# Nanobody replacements against a histidine-containing phosphotransfer protein

The target is a histidine-containing phosphotransfer protein from Fabaceae.

Target sequence: MAEDKDALNKQLLDVIFCMKQEGMVDDHFIYVYSLRENTEDPFFLVALIPEFCSQAREVINQLTHALNNPLLVSCDTMKEYVYKVKGSALSLGASRMAQAFSHFQCAIDNASQEQCIIALNQAKHEFTSLEEKLHVIVQGYNVPEIQKANLCLLM

Starting nanobody, numbered sequentially: QVQLVESGGGVVQTGDSLMLSCTVSGHINNGFARGWFRQTPRKQREFVAAISSSGGSTIYGNSVKGRFTVSRDNAKNMVYLRMNSLKPEDTAVYFCAVALALGPGITKPSLYPYWGQGTQVTVSS

Folding the sequences together gives this model.
């Protein structure tokens, strides 16, 4: 029971170590993660991550539609969507995803449909890779074996 | 896989100085903070010092502040602990460790994913 908690903590640290080593996240993300150790609200990260992922997915869907329907969505409207998702990524410390959306913004400024499609596909890939890792972190907060460890100590 | 190895431990007299080194094997970039802990028998690991990834910021445990200095050489992927004015109370196994970053909870062992095997320091009276 105590060993299960220690093993889960090691697993979470390994995931975060790899995310930082690859450049997927920066030290702001580490700060956000460490808040679970220094606050009385362990649900802060559990609530933050799903909202971030939902927002990012919606923006990516809107950008995909805009590229497929250029007469319906202006460049200025697309730039607003990019600014929103880039700001969210930076606020989480997801620096590689933010950089991918900066490249997409540059493609919009160059008025190149081909560059926009390529850059958006890369930004989608960065989001999907990040989402997979964030899901592991959220599941770590919700593992029932941690709760059982406390009960076992009382017996 | 990341492995850390401490060196430089030994037996010294009260008042002596000693420098510990920590090497790393495996792939790890320079973006991680490093820490030093120590442990005596029957006690939990005690925080000694930590240093930011750049080397620009350091934090010390109260019992060693002013006597110990942590430093790093990123070109050699090395971290050092210089221990001056050693006391018998400094006798312990010293561990280096990798932290995700210098920040909240740096003094807690649970925030360090990788640890060395430790090196013994013994300070005779």
């Amino acid at each position: 029971m105590a060993e299960d908690k220690d093993a889960l903590n090691k697993q979470l640290l390994d995931v975060i170590f790899c995310m930082k080593q690859e450049g997927m996240v920066d030290d702001h993300f580490i700060y956000v993660y460490s808040l679970r150790e220094n606050t009385e609200d362990p649900f802060f990260l559990v609530a933050l991550i799903p909202e971030f992922c939902s927002q990012a997915r919606e923006v990516i869907n809107q950008l995909t539609h805009a590229l497929n329907n250029p007469l319906l969505v202006s460049c200025d409207t697309m730039k607003e969507y990019v600014y929103k998702v880039k700001g969210s990524a930076l606020s989480l410390g997801a620096s590689r995803m933010a950089q991918a959306f900066s490249h997409f913004q540059c493609a919009i400024d160059n008025a190149s449909q081909e560059q926009c499609i390529i850059a958006l596909n890369q930004a989608k890939h960065e989001f999907t890779s990040l989402e997979e890792k964030l899901h592991v972190i959220v599941q770590g907060y919700n593992v029932p074996e941690i709760q059982k460890a406390n009960l076992c100590l009382l017996m | 896989q990341v492995q850390l190895v401490e060196s430089g431990g030994g037996v010294v007299q009260t008042g002596d100085s000693l420098m510990l080194s920590c090497t790393v094997s495996g792939h790890i970039n320079n973006g991680f903070a490093r820490g030093w802990f120590r442990q005596t028998p029957r006690k939990q690991r005690e925080f000694v010092a930590a240093i930011s990834s750049s080397g620009g910021s350091t934090i010390y445990g109260n019992s060693v502040k002013g006597r110990f200095t942590v430093s790093r050489d990123n070109a050699k992927n090395m971290v050092y602990l210089r221990m001056n004015s050693l006391k018998p109370e400094d006798t312990a196994v010293y561990f280096c460790a990798v932290a995700l970053a210098l920040g909240p909870g740096i003094t807690k062992p649970s925030l360090y994913p990788y640890w060395g095997q430790g090196t013994q320091v013994t300070v005779s009276s």

Every structure described here, and every gain, loss or tie, is computed rather than measured.

## Gly31 to Pro, Gly105 to Ala

The first candidate puts proline in place of the nanobody's Gly31, whose backbone hydrogen-bonds to target Lys20, and alanine in place of Gly105, which grazes target Asn38. The predicted effect is negative. No reliable pose emerges, but either replacement could restrict a loop that needs glycine's flexibility.

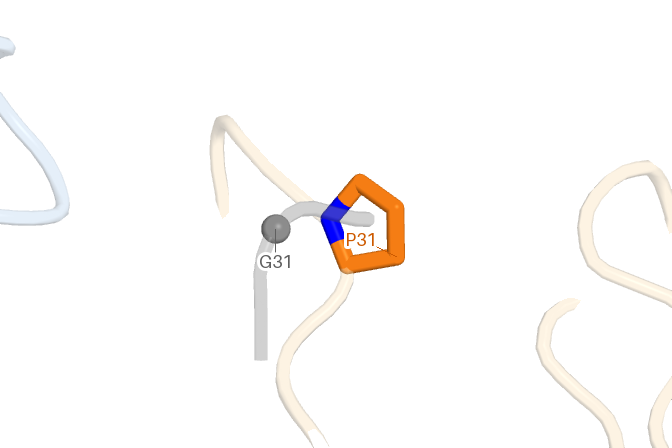
Proline (orange) in place of Gly31 (gray), overlaid on the earlier pose, with no target residue (otherwise blue) near enough to draw. These views use one predicted model apiece and draw its polar contacts as dashes; the discussion ignores those that don't recur across predictions.

## Phe32 to Gln, Pro104 to Arg

Glutamine in place of Phe32 removes a ring lying against target Phe17, Lys20 and Gln21, while arginine in place of Pro104 changes a contact with target Tyr31. Predicted affinity is far lower than for the starting design. The binding geometry is uncertain, though lost nonpolar packing is a plausible cause.

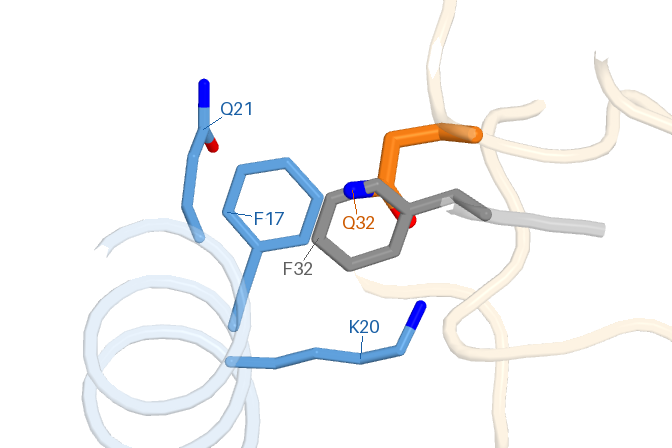
Glutamine in place of Phe32, beside target Phe17, Lys20 and Gln21.

## Gly31 to Trp, Pro113 to Val

Tryptophan in place of Gly31, the backbone partner of target Lys20, accompanies valine in place of Pro113, which touches target Leu13 and hydrogen-bonds through its backbone to Lys10. The pair comes out far behind in the prediction. It yields no dependable pose; the bulky indole may not fit where glycine sat.

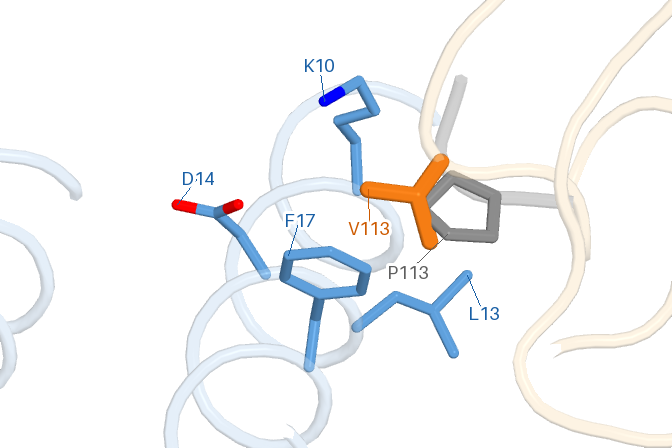
Valine in place of Pro113, near target Lys10, Leu13, Asp14 and Phe17.

## Leu100 to Met, Ala101 to Phe

In CDR3, this candidate has methionine in place of Leu100 and phenylalanine in place of Ala101. Both original residues rest on target Ile30, and the leucine also meets Ile16, Phe17 and Lys20. The change is expected to hurt greatly. Crowding around target Ile30 could be responsible, but no trustworthy pose confirms it.

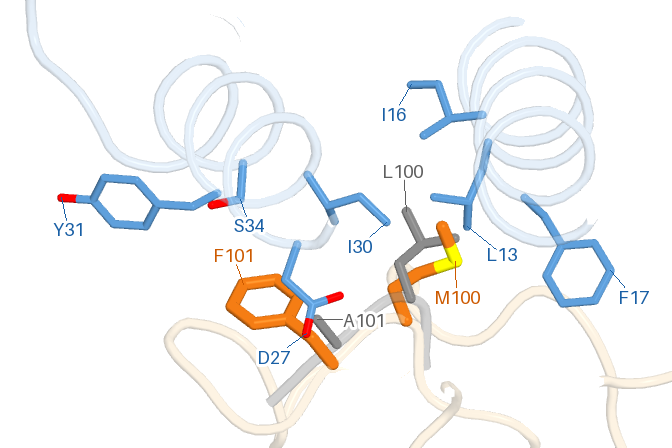
Methionine and phenylalanine in place of Leu100 and Ala101, facing target Ile16, Phe17 and Ile30.

## Leu111 to Trp

Tryptophan in place of Leu111 enlarges a side chain that only brushes target Leu13 and Glu37. Predicted affinity is about the same, so the starting design remains the current lead. The indole reaches target Ser34 and Glu37, but binder Pro104 loses contact with target Tyr31, perhaps cancelling the gain.

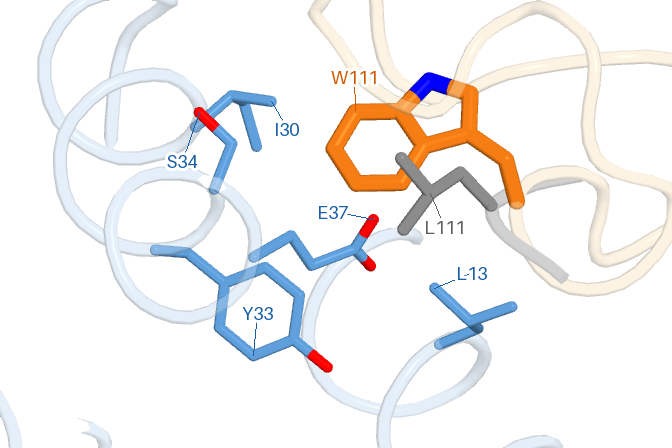
Tryptophan in place of Leu111, near target Tyr33, Ser34 and Glu37.

## Asn29 to Trp, Tyr112 to Thr

Next come tryptophan in place of Asn29, which hydrogen-bonds with target Gln21, and threonine in place of Tyr112, which skims target Leu13. This candidate is expected to be a much weaker binder. Its placement is unresolved; losing asparagine's polar pairing is one possible reason.

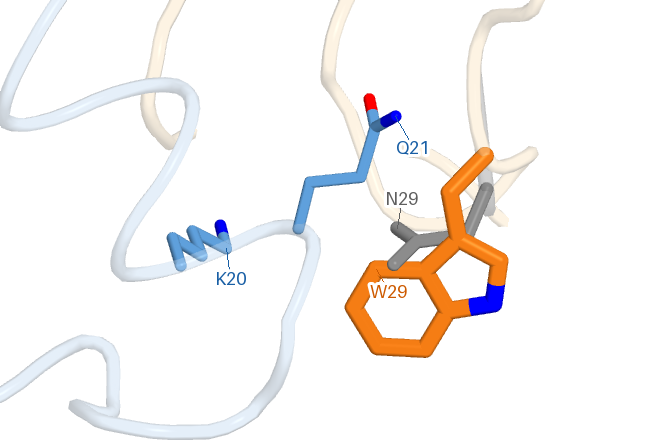
Tryptophan in place of Asn29, beside target Lys20 and Gln21.

## Ala101 to Ser

Serine in place of Ala101 adds a hydroxyl to a residue touching target Ile30. The predicted effect is neutral, and the replacement is set aside. Serine lies against target Asp27 instead, suggesting that either small residue suits this boundary between nonpolar and charged surface.

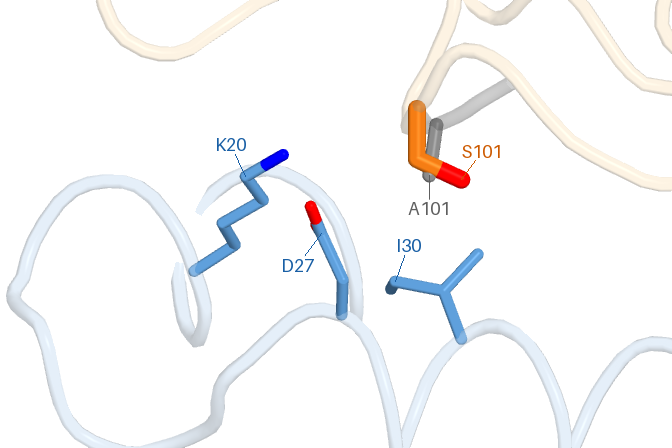
Serine in place of Ala101, with target Lys20, Asp27 and Ile30.

## Leu100 to Ile, Leu111 to Met

Isoleucine in place of Leu100 reshapes the contact with target Ile16, Phe17 and Ile30, and methionine in place of Leu111 alters a marginal one with target Leu13 and Glu37. The predicted effect is strongly negative, with no convincing pose. Since position 111 tolerates tryptophan, suspicion falls on isoleucine, which branches closer to the backbone than leucine.

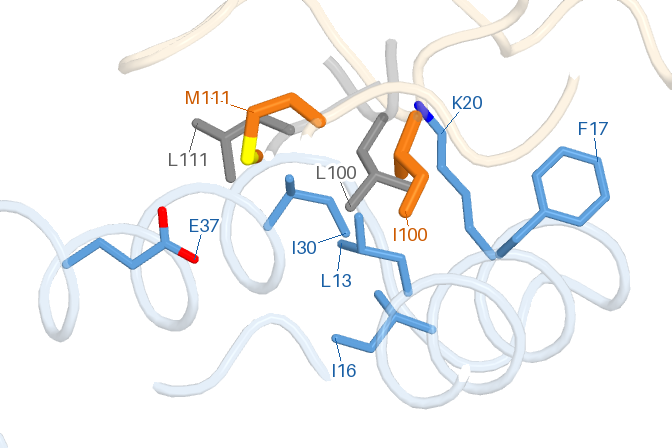
Isoleucine and methionine in place of Leu100 and Leu111, near target Leu13, Ile16, Phe17 and Ile30.

## Ser110 to Lys, Tyr114 to Val

Here lysine stands in place of Ser110, whose backbone bonds to target Asn9, and valine in place of Tyr114, which hydrogen-bonds to target Asp14 and leans on Phe17. The candidate comes out level in the prediction and is not kept.

The target's Asn9 and Phe17 contacts survive, but the Asp14 bond disappears, as does packing by binder Ala101 and Pro104. A new hydrogen bond from binder Asn29 to the backbone of target Lys20 may compensate.

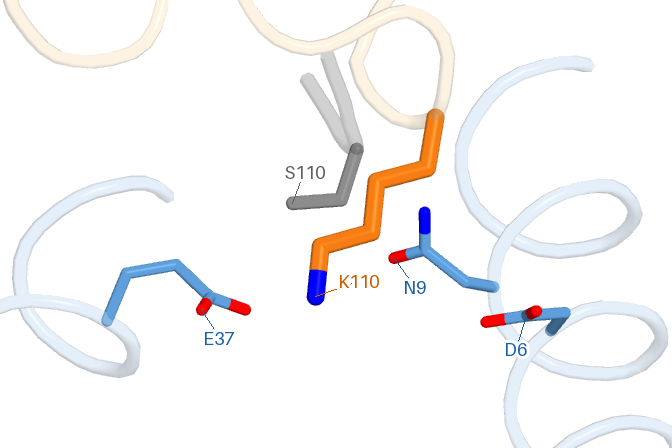
Lysine in place of Ser110, near target Asp6, Asn9 and Glu37.

## Val98 to Ile, Pro113 to Val

This candidate combines isoleucine in place of Val98, which scarcely reaches target Phe17, with valine in place of Pro113, the partner of target Lys10 and Leu13. Predicted affinity is higher, making it the current lead.

Binder Ile98 has no persistent target contact, while Val113 spreads across target Leu13, Asp14 and Phe17. That broader packing may help, although the two effects cannot be separated. The result also points to Trp31 as the likelier liability in the earlier pairing with Val113.

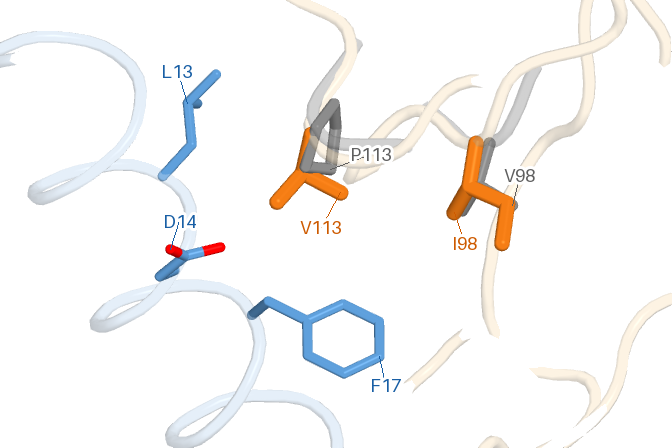
Isoleucine and valine in place of Val98 and Pro113, with target Leu13, Asp14 and Phe17.

## Ala101 to Ser, Leu102 to Phe

Serine in place of Ala101, against target Ile30, now accompanies phenylalanine in place of Leu102, which has no stable target contact. The pair is expected to help, and both join the current lead.

Binder Ser101 still touches target Ile30, and Phe102 finds no lasting partner. Binder Ser110 trades its bond to target Asn9 for one to Glu37, while binder Leu100 loses contact with target Leu13. Serine alone was neutral earlier, so the ring, or the combination, may reshape the loop.

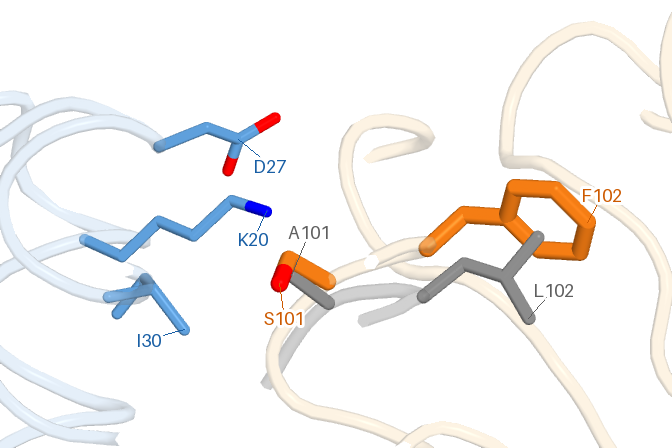
Serine and phenylalanine in place of Ala101 and Leu102, with target Lys20, Asp27 and Ile30.

## Val113 to Pro

Proline in place of Val113 restores the original residue beside target Leu13 and Phe17. Predicted affinity is essentially unchanged, and valine stays. Proline covers the same residues, suggesting that either compact nonpolar side chain serves in this version of the loop.

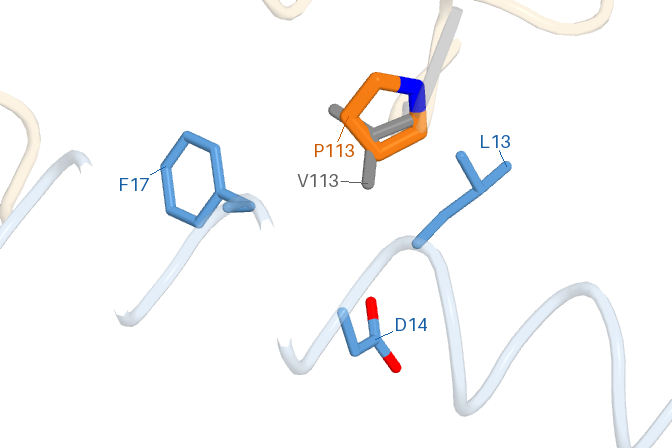
Proline in place of Val113, near target Leu13, Asp14 and Phe17.

## Phe32 to Met

Methionine in place of Phe32 offers a flexible chain where a ring meets target Phe17, Lys20 and Gln21. The candidate falls far behind the current lead in the prediction. Methionine touches the same residues, so the contacts alone do not explain the loss. A flat, rigid ring may fill the space better or brace CDR1.

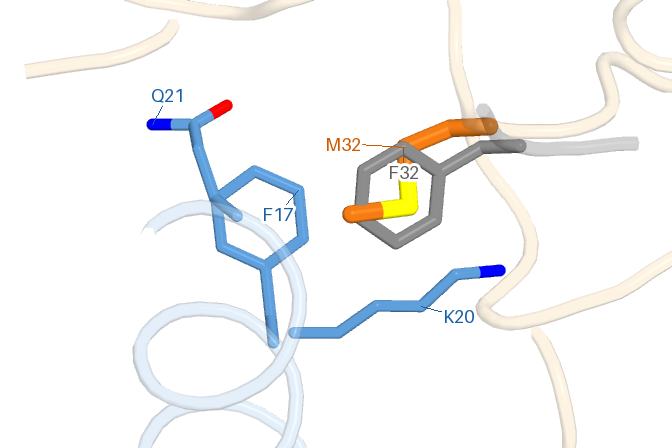
Methionine in place of Phe32, beside target Phe17, Lys20 and Gln21.

## Ala99 to Gly

Glycine in place of Ala99 removes a methyl group from a residue with no sustained target contact. The predicted effect is positive, and this becomes the current lead.

Glycine also stays off the target, but binder His27, Leu100 and Leu111 gain packing against target Gln21, Leu13 and Tyr33, respectively. Extra room or backbone freedom may let the loops settle more closely.

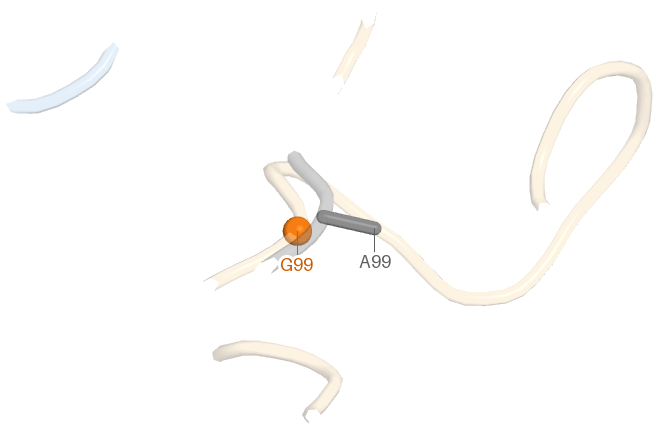
Glycine in place of Ala99, with no target residue close enough to show.

## Asn29 to Phe, Phe32 to Tyr

Phenylalanine in place of Asn29 removes an amide bonded to target Gln21, and tyrosine in place of Phe32 adds a hydroxyl near target Phe17, Lys20 and Gln21. Predicted affinity is much lower. Without a credible pose, lost hydrogen bonds and an awkwardly buried hydroxyl both remain possible causes.

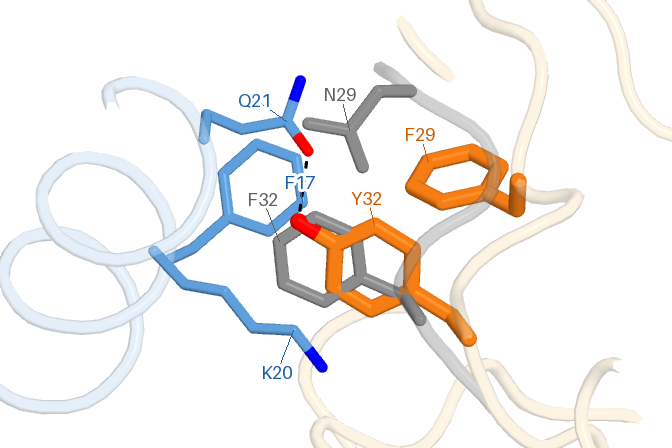
Phenylalanine and tyrosine in place of Asn29 and Phe32, with target Phe17, Lys20 and Gln21.

## Ile28 to Leu, Phe32 to Arg

Leucine in place of Ile28 and arginine in place of Phe32 both alter side chains resting on target Phe17. Together they are expected to hurt severely. The geometry is unclear, but a charge in this nonpolar cluster is probably costly, especially at a position that disfavors even methionine.

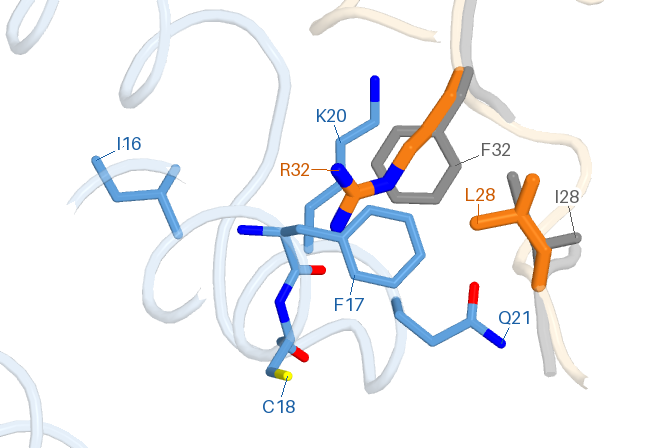
Leucine and arginine in place of Ile28 and Phe32, overlaid on the earlier pose near target Phe17, Lys20 and Gln21.

## Gly31 to Tyr, Leu100 to Phe

This candidate carries tyrosine in place of Gly31 and phenylalanine in place of Leu100. Both original backbones bond to target Lys20, and the leucine nestles among target Leu13, Ile16, Phe17 and Ile30. A far weaker binder is expected. No pose is well supported, and either ring could be too large for its site.

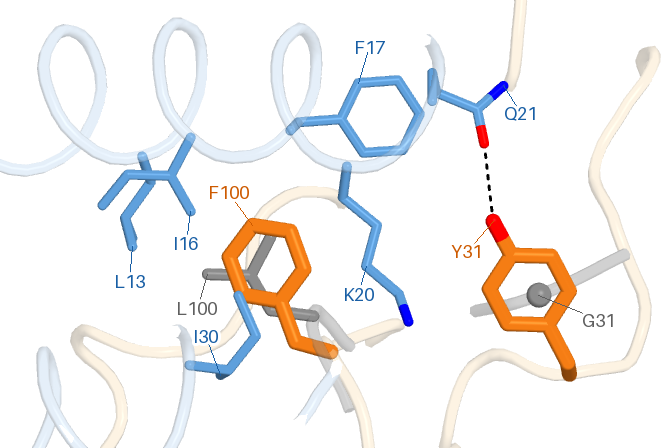
Tyrosine and phenylalanine in place of Gly31 and Leu100, near target Ile16, Phe17, Lys20 and Ile30.

## The final design and what the target favors

The best design carries Ile98, Gly99, Ser101, Phe102 and Val113, all in CDR3. It comes out far ahead of the start in the prediction, with moderate confidence in its modelled interface.

Final sequence: QVQLVESGGGVVQTGDSLMLSCTVSGHINNGFARGWFRQTPRKQREFVAAISSSGGSTIYGNSVKGRFTVSRDNAKNMVYLRMNSLKPEDTAVYFCAIGLSFGPGITKPSLYVYWGQGTQVTVSS

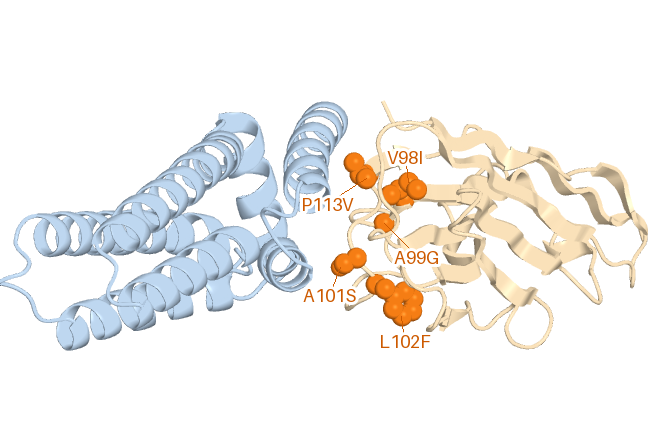
The final complex, with the target pale blue, the binder pale orange and the changed side chains as orange spheres.

The predictions favor a binder that surrounds target Phe17 with nonpolar and aromatic side chains, here Val2, Ile28, Phe32, Leu100, Val113 and Tyr114. Phenylalanine at binder position 32 is the clearest preference. Leu100 also appears worth keeping, as do Asn29 and Gly31 for their hydrogen bonds to target Gln21 and Lys20, although these were changed only in pairs.

Elsewhere in the binder, position 113 accepts valine or proline, position 101 accepts alanine or serine, and positions 110, 111 and 114 show some tolerance. The predicted gains all involve CDR3 residues with little direct target contact, which may position their neighbors. The predictions therefore favor adjusting those supporting positions while avoiding bulk at 29 and 31, a different shape at 100, or the loss of Phe32.